Student: The target is a pyruvate/ketoisovalerate oxidoreductase catalytic domain-containing protein from Bacillota.

Target sequence: MTVKNIFISGVGGQGTILAGKVITRALIEHGFDVKMSEIHGMAQRGGSVVTQIRYGEKVYSPVIEKGKADVLLAFEKLEALRYIDFLSNDGTLILNDLEIPPSTVLAGKEKYPENITEFVKNNIKNALIIDAVSKAKELGDVRVQNIILTGALAKVMSFDEEKFVKVIEEVVPEKYVEINVKAFKLGHKLV

Starting binder: DEDEKSSSEENFRRILFRLITIIVQPKIFGEYDEEDMEEYKKLLKKLNKKQLEKFFEIAKKLFN

A model of the two together, with the target as the first chain:
Amino acid sequence: MTVKNIFISGVGGQGTILAGKVITRALIEHGFDVKMSEIHGMAQRGGSVVTQIRYGEKVYSPVIEKGKADVLLAFEKLEALRYIDFLSNDGTLILNDLEIPPSTVLAGKEKYPENITEFVKNNIKNALIIDAVSKAKELGDVRVQNIILTGALAKVMSFDEEKFVKVIEEVVPEKYVEINVKAFKLGHKLV
Amino acid sequence: DEDEKSSSEENFRRILFRLITIIVQPKIFGEYDEEDMEEYKKLLKKLNKKQLEKFFEIAKKLFN
């Protein structure tokens, strides 16, 4: 089995770390060798949270080369543009349809890019655009958008759904297990 | 043939994606990188006239 590459990007506070933890542990449950790296406040000033996950029969480094991501999971629209050069030619972009303006835009110095979804639809071979925020609100907690996106990823990559549910039950506080399992299953069904 | 056309489209898309990520840093985040700007210039030279027009149309829609 060749090594597969998952690149996750979001803005601080979106729960990308929990999503990365769930994915990594579920991949270990599948019997893969897994390497993961989390990067906060990379050289850029925008507050990105990046998680890189590589898995397969044997993995030597968590670092994904540009053009090598089998999936780019973007929790915010501008983050997709920021890291789109990591997406492989046949890779899938999973995009949360959410705008979180960076500080330069909030200060009025720059404008949030328009037409990101049009760019995605016209230029990305395999793209899934999900309004995970609205779906999470329907479930009763906007915070579970991260697990909705995780469910979509699990479907795209044909992972065993039950292994993800098991991991969620193990890592999420008991009080929140039910809504996170519902969120995962909802995201899985959306794609 | 279709394999060569498909490979050419993928090569353009690869260049397009790199150009977009290079522009986002200084344009939106105010983060200038001299090596990125040199790469930007080199990548533009790899594009033919139709590809260059397509790139500038895309960039205008995104950033204007």

Tutor: All structures and binding outcomes here are computed; none is measured.

Student: Does the binder gain or lose predicted affinity with L16N, R18D and I20Y?

Tutor: It loses a great deal, and no reliable pose emerges. In the binder's first helix, L16 and I20 originally pack against target F119, and R18 forms a salt bridge with target D85. Adding polarity and bulk at the greasy contacts while setting acid against acid could all contribute.

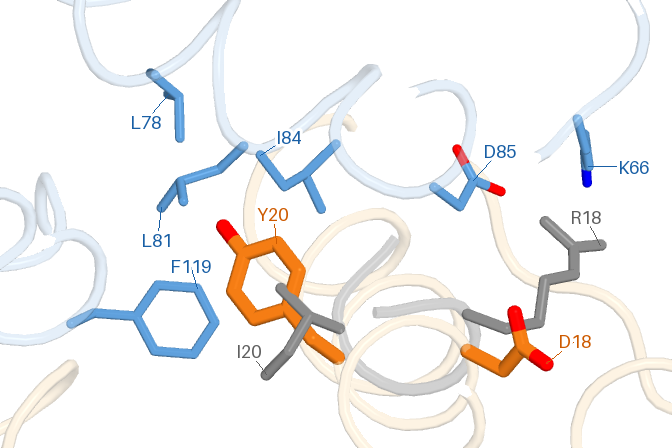
I20Y and R18D near target L81, D85 and F119, with old side chains gray, new ones orange and target residues blue. Each close-up shows one of several predicted models, with close polar atoms joined by dashes; the text follows the consensus of the predictions, so the two can differ.

Student: Are I20K, F29P and E31F likely to make the binder stickier?

Tutor: No, likely far less sticky, with no dependable placement. Binder I20 loses the nonpolar side chain that meets target L81 and F119, F29 the ring against L78, R82 and P102, and loop residue E31 the acid beside R45. Charge on a hydrophobic patch or proline in a helix may be costly.

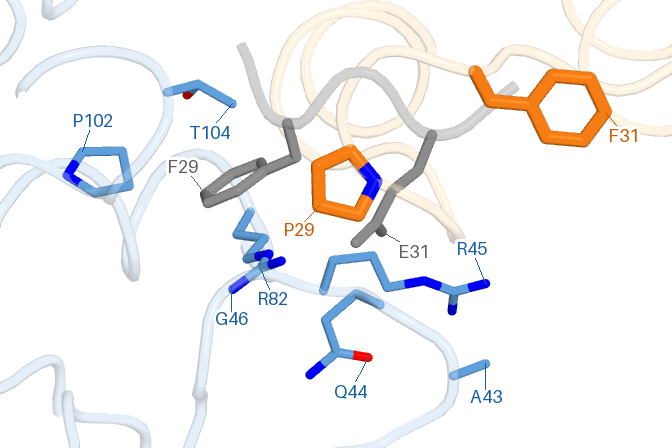
E31F and F29P overlaid on the earlier pose, near target R45, R82 and P102.

Student: Do F17Y and V24F leave binding better or worse?

Tutor: Much worse, by prediction. Binder Y17 trades target F119 for L87, while F24 reaches beyond L81 to L78 and P113, which binder F63 stops touching. The larger side chains may crowd the interface, though the contacts don't settle it.

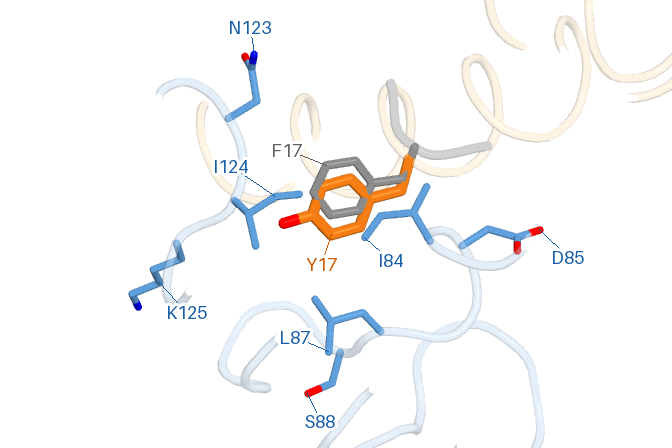
F17Y beside target I84, D85, L87 and I124.

Student: Do F17D and L62F raise or lower affinity?

Tutor: Predicted affinity falls sharply, leaving no trustworthy pose. Binder F17 normally rests on target I84, D85, F119 and I124, where an acid could be repelled by D85. L62, in the third helix, fits against target L81, I116 and F119, perhaps too snugly for a ring.

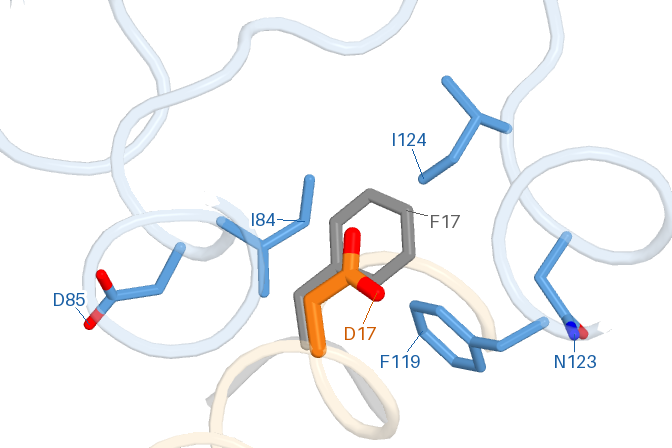
F17D overlaid on the earlier pose, near target I84, D85 and F119.

Student: Should T21S and Q25H make it stickier?

Tutor: No, likely unchanged. Binder S21 keeps threonine's hydrogen bond to target D85, and H25 bonds to the backbone of target R82, a residue glutamine also engages. Similar polar groups seem to do similar work.

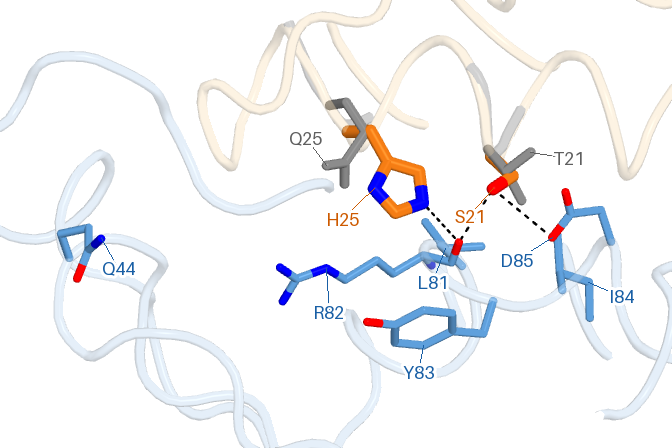
T21S and Q25H near target R82 and D85.

Student: Is binding better or worse with K27M, I28R and E31M?

Tutor: It looks about equal in the model. Binder M27 takes over I28's contacts with target T104 and P113, R28 forms salt bridges with E76 and E79, and M31 lets go of Q44 and R45. Gains and losses may cancel.

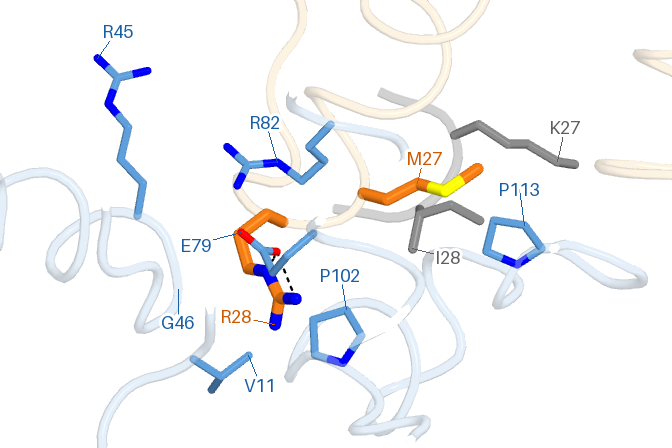
I28R and K27M near target E79, R82 and P113, with the old binder overlaid on the new pose.

Student: Is affinity gained or lost with F17K and I28T?

Tutor: Neither, in the prediction. Binder K17 gives up target F119, but its carbon chain still lies on I84 and I124 while it hydrogen-bonds to N89 and the L87 and S88 backbone. Binder T28 and F29 lose their contacts, possibly offsetting those bonds.

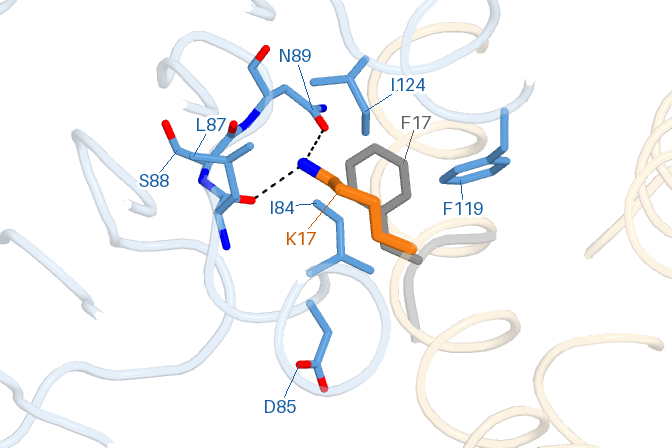
F17K among target I84, L87, S88 and N89.

Student: Are R14V and K61W likely to add stickiness?

Tutor: No change is expected. Binder V14 abandons arginine's hydrogen bonds to target D85, L87 and N89. W61 exchanges a salt bridge with target E118 for packing on N115, E118 and F119, which may compensate.

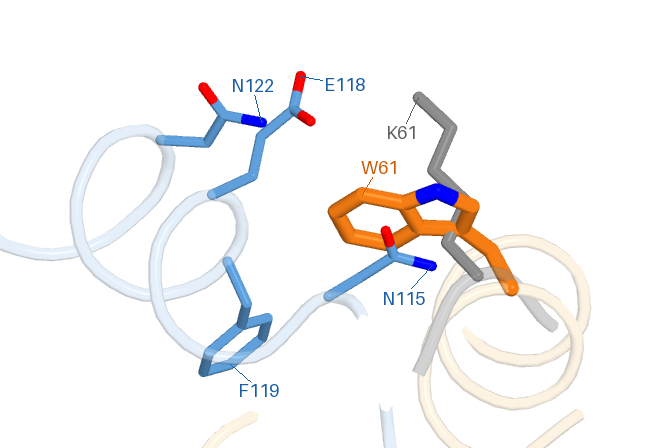
K61W beside target N115, E118 and F119.

Student: How do R14Y and Q25D compare with the working design, which is still the starting binder?

Tutor: Predicted binding is about equal. Binder Y14 leans on target K66 in place of arginine's hydrogen bonds, and D25 turns a hydrogen bond with R82 into salt bridges with R45 and R82. R14 appears replaceable.

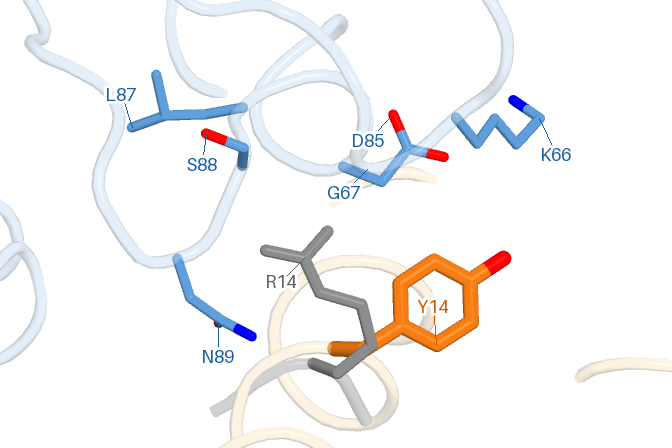
R14Y near target K66, D85 and N89.

Student: Does the binder gain or lose affinity with S7Q, F17K and E31Q?

Tutor: It gains predicted affinity, and this becomes the working design. Binder K17 again bonds to the target's L87–N89 loop, this time with I28 and F29 still engaged. Q31 only grazes the Q44 and R45 that glutamate held, and position 7 remains out of contact. Lysine's mix of packing and hydrogen bonding plausibly helps, but this step cannot separate the replacements.

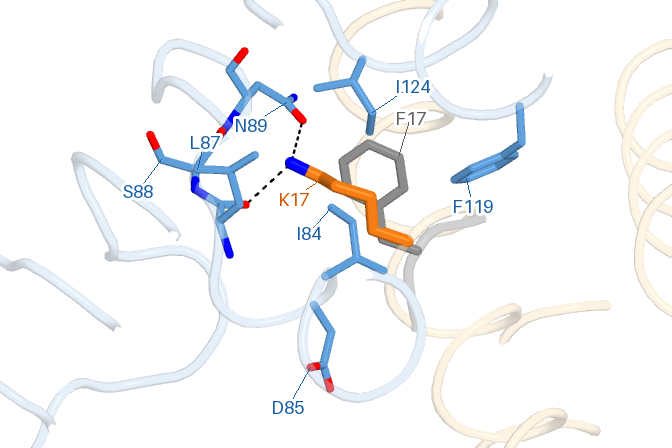
F17K near target I84, S88, N89 and I124.

Student: Are Q25I and P26V likely to make that design stickier?

Tutor: Yes, likely stickier, so both join the working design. Direct contacts don't explain it: binder position 25 only brushes target R82 before and after, and 26 makes no lasting contact. Removing proline may settle the helix, since nearby V24 now packs on target L78 and K27 pairs with E110.

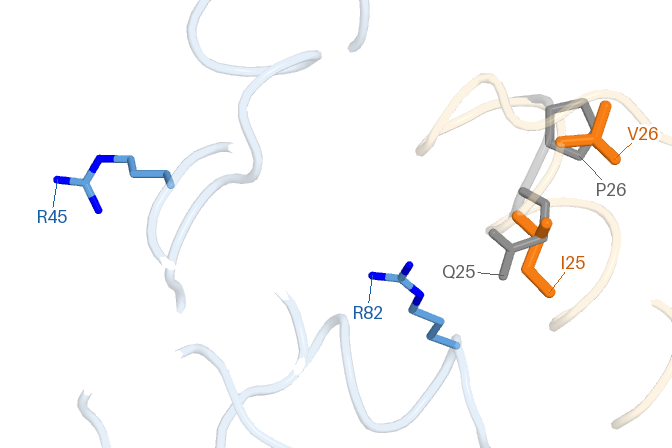
Q25I and P26V near target R45 and R82.

Student: Do R13K, T21S and I28T leave binding better or worse?

Tutor: Neither, as modelled. Binder K13 rests on target N89 as arginine does. S21 swaps backbone hydrogen bonds to target L81 and D85 for bonds to R82's backbone and D85's side chain. T28 keeps isoleucine's contacts with T104 and P113 and adds L78.

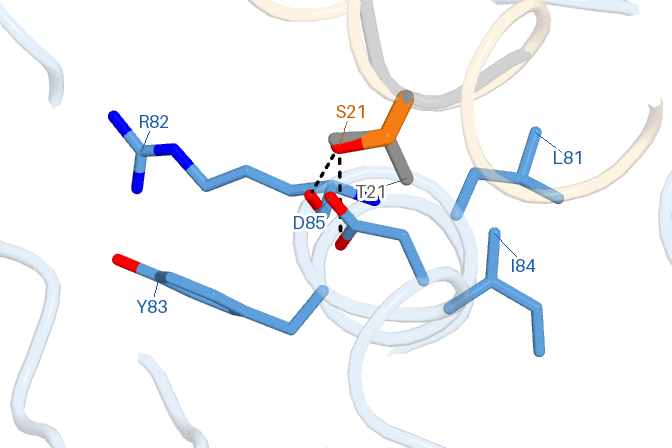
T21S beside target L81, R82 and D85.

Student: Do F29L and E53A gain or lose affinity?

Tutor: Computed affinity is unchanged. Binder L29 holds target R82 and P102 but releases L78, which binder I28 picks up. Position 53, in the third helix, has no steady contact either way.

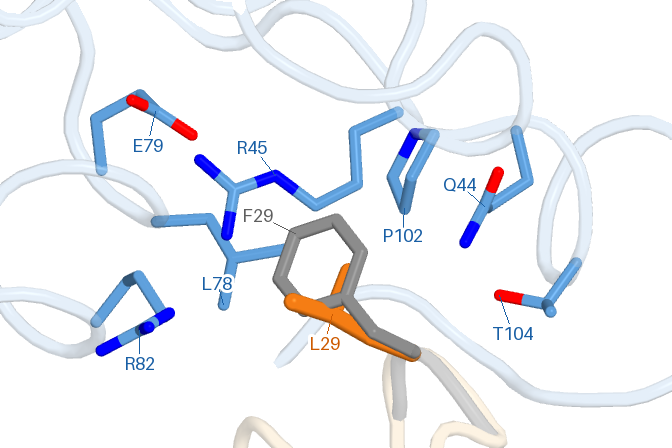
F29L near target L78, R82 and P102.

Student: Would T21S with K61A be stickier?

Tutor: Likely no different. Binder S21 again bonds to target R82 and D85. A61 loses the salt bridge with target E118 but retains its backbone bond to N115, suggesting that the charge pair contributes little.

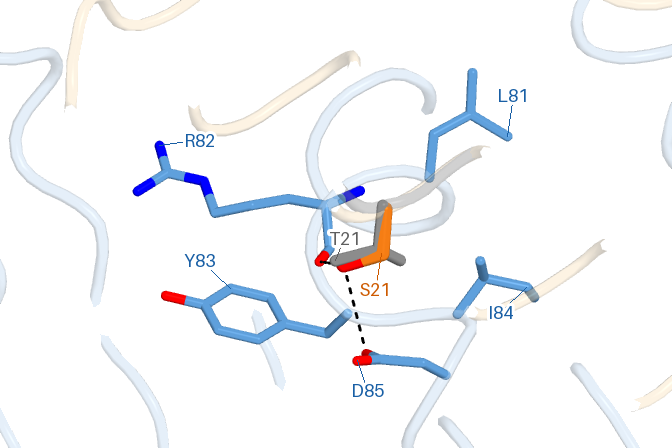
T21S near target R82, I84 and D85.

Student: Are T21S, I28T and F29L together better or worse?

Tutor: About equal, by prediction. Binder S21 stays on target D85, and T28 covers target L78 as L29 withdraws from it. The smaller residues seem to preserve enough of the same surface.

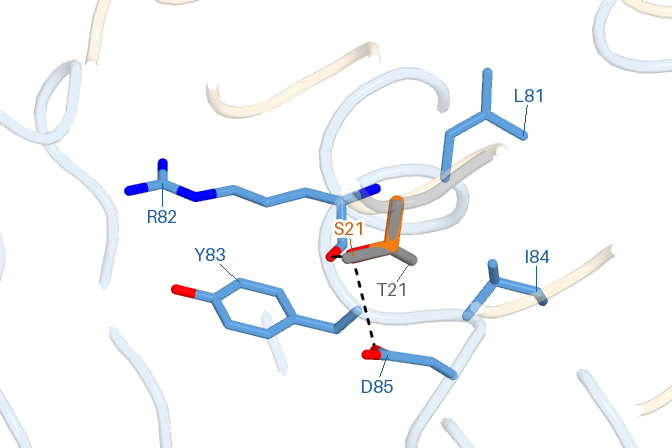
T21S alongside target L81, R82 and D85.

Student: Does affinity rise or fall with E10R, I28T and K61A?

Tutor: It is predicted to hold level. Binder R10 turns a like-charge pairing with target D90 into a salt bridge, but loses a hydrogen bond to N89 and approaches positive K125. T28 keeps its hold on target T104 and P113, while A61 again forfeits E118.

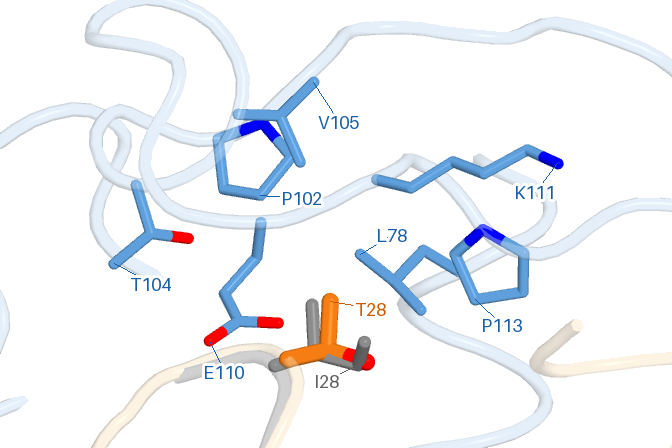
I28T near target L78, T104 and P113.

Student: Are E10R and I28T alone likely to be stickier?

Tutor: No, likely unchanged. Binder R10 pairs with target D90, now clear of K125, and T28 sits as before. Even with K61 retained, the new salt bridge brings no evident gain, perhaps because it costs that bond to target N89.

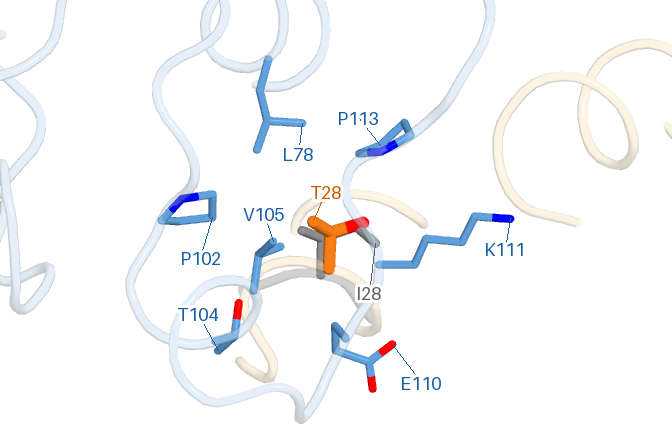
I28T among target L78, P102, T104 and P113.

Student: Which design comes out best overall?

Tutor: The one carrying S7Q, F17K, Q25I, P26V and E31Q, with a confidently modelled interface and better predicted binding than the start.

Final binder: DEDEKSQSEENFRRILKRLITIIVIVKIFGQYDEEDMEEYKKLLKKLNKKQLEKFFEIAKKLFN

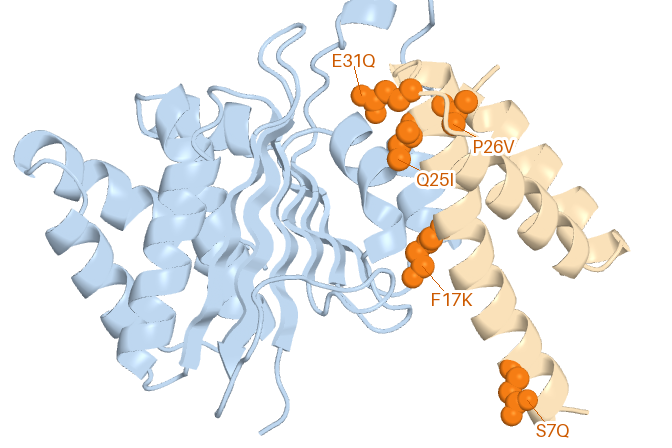
The final complex, with the target pale blue, the binder pale orange and side chains changed from the start as orange spheres.

Student: What does this target want from a binder?

Tutor: The predictions favor aliphatic side chains at binder positions 16, 20, 24 and 62, covering the target's hydrophobic patch around L81 and F119. At 17 they favor lysine, which can both pack on target I84 and bond to the neighboring loop. Target D85 appears suited by arginine at 18 and a small hydroxyl residue at 21. The favored design also has branched nonpolar residues at 25 and 26, with 28 and 29 covering target L78, P102 and P113.

Binder positions 10, 13, 14 and 61 look tolerant, and extra salt bridges do not reliably help. The changes to avoid are acids facing target D85, tyrosine at 17, proline at 29, and polar residues or bulky rings on the hydrophobic patch, although each appears only in combination, so its individual cost is uncertain.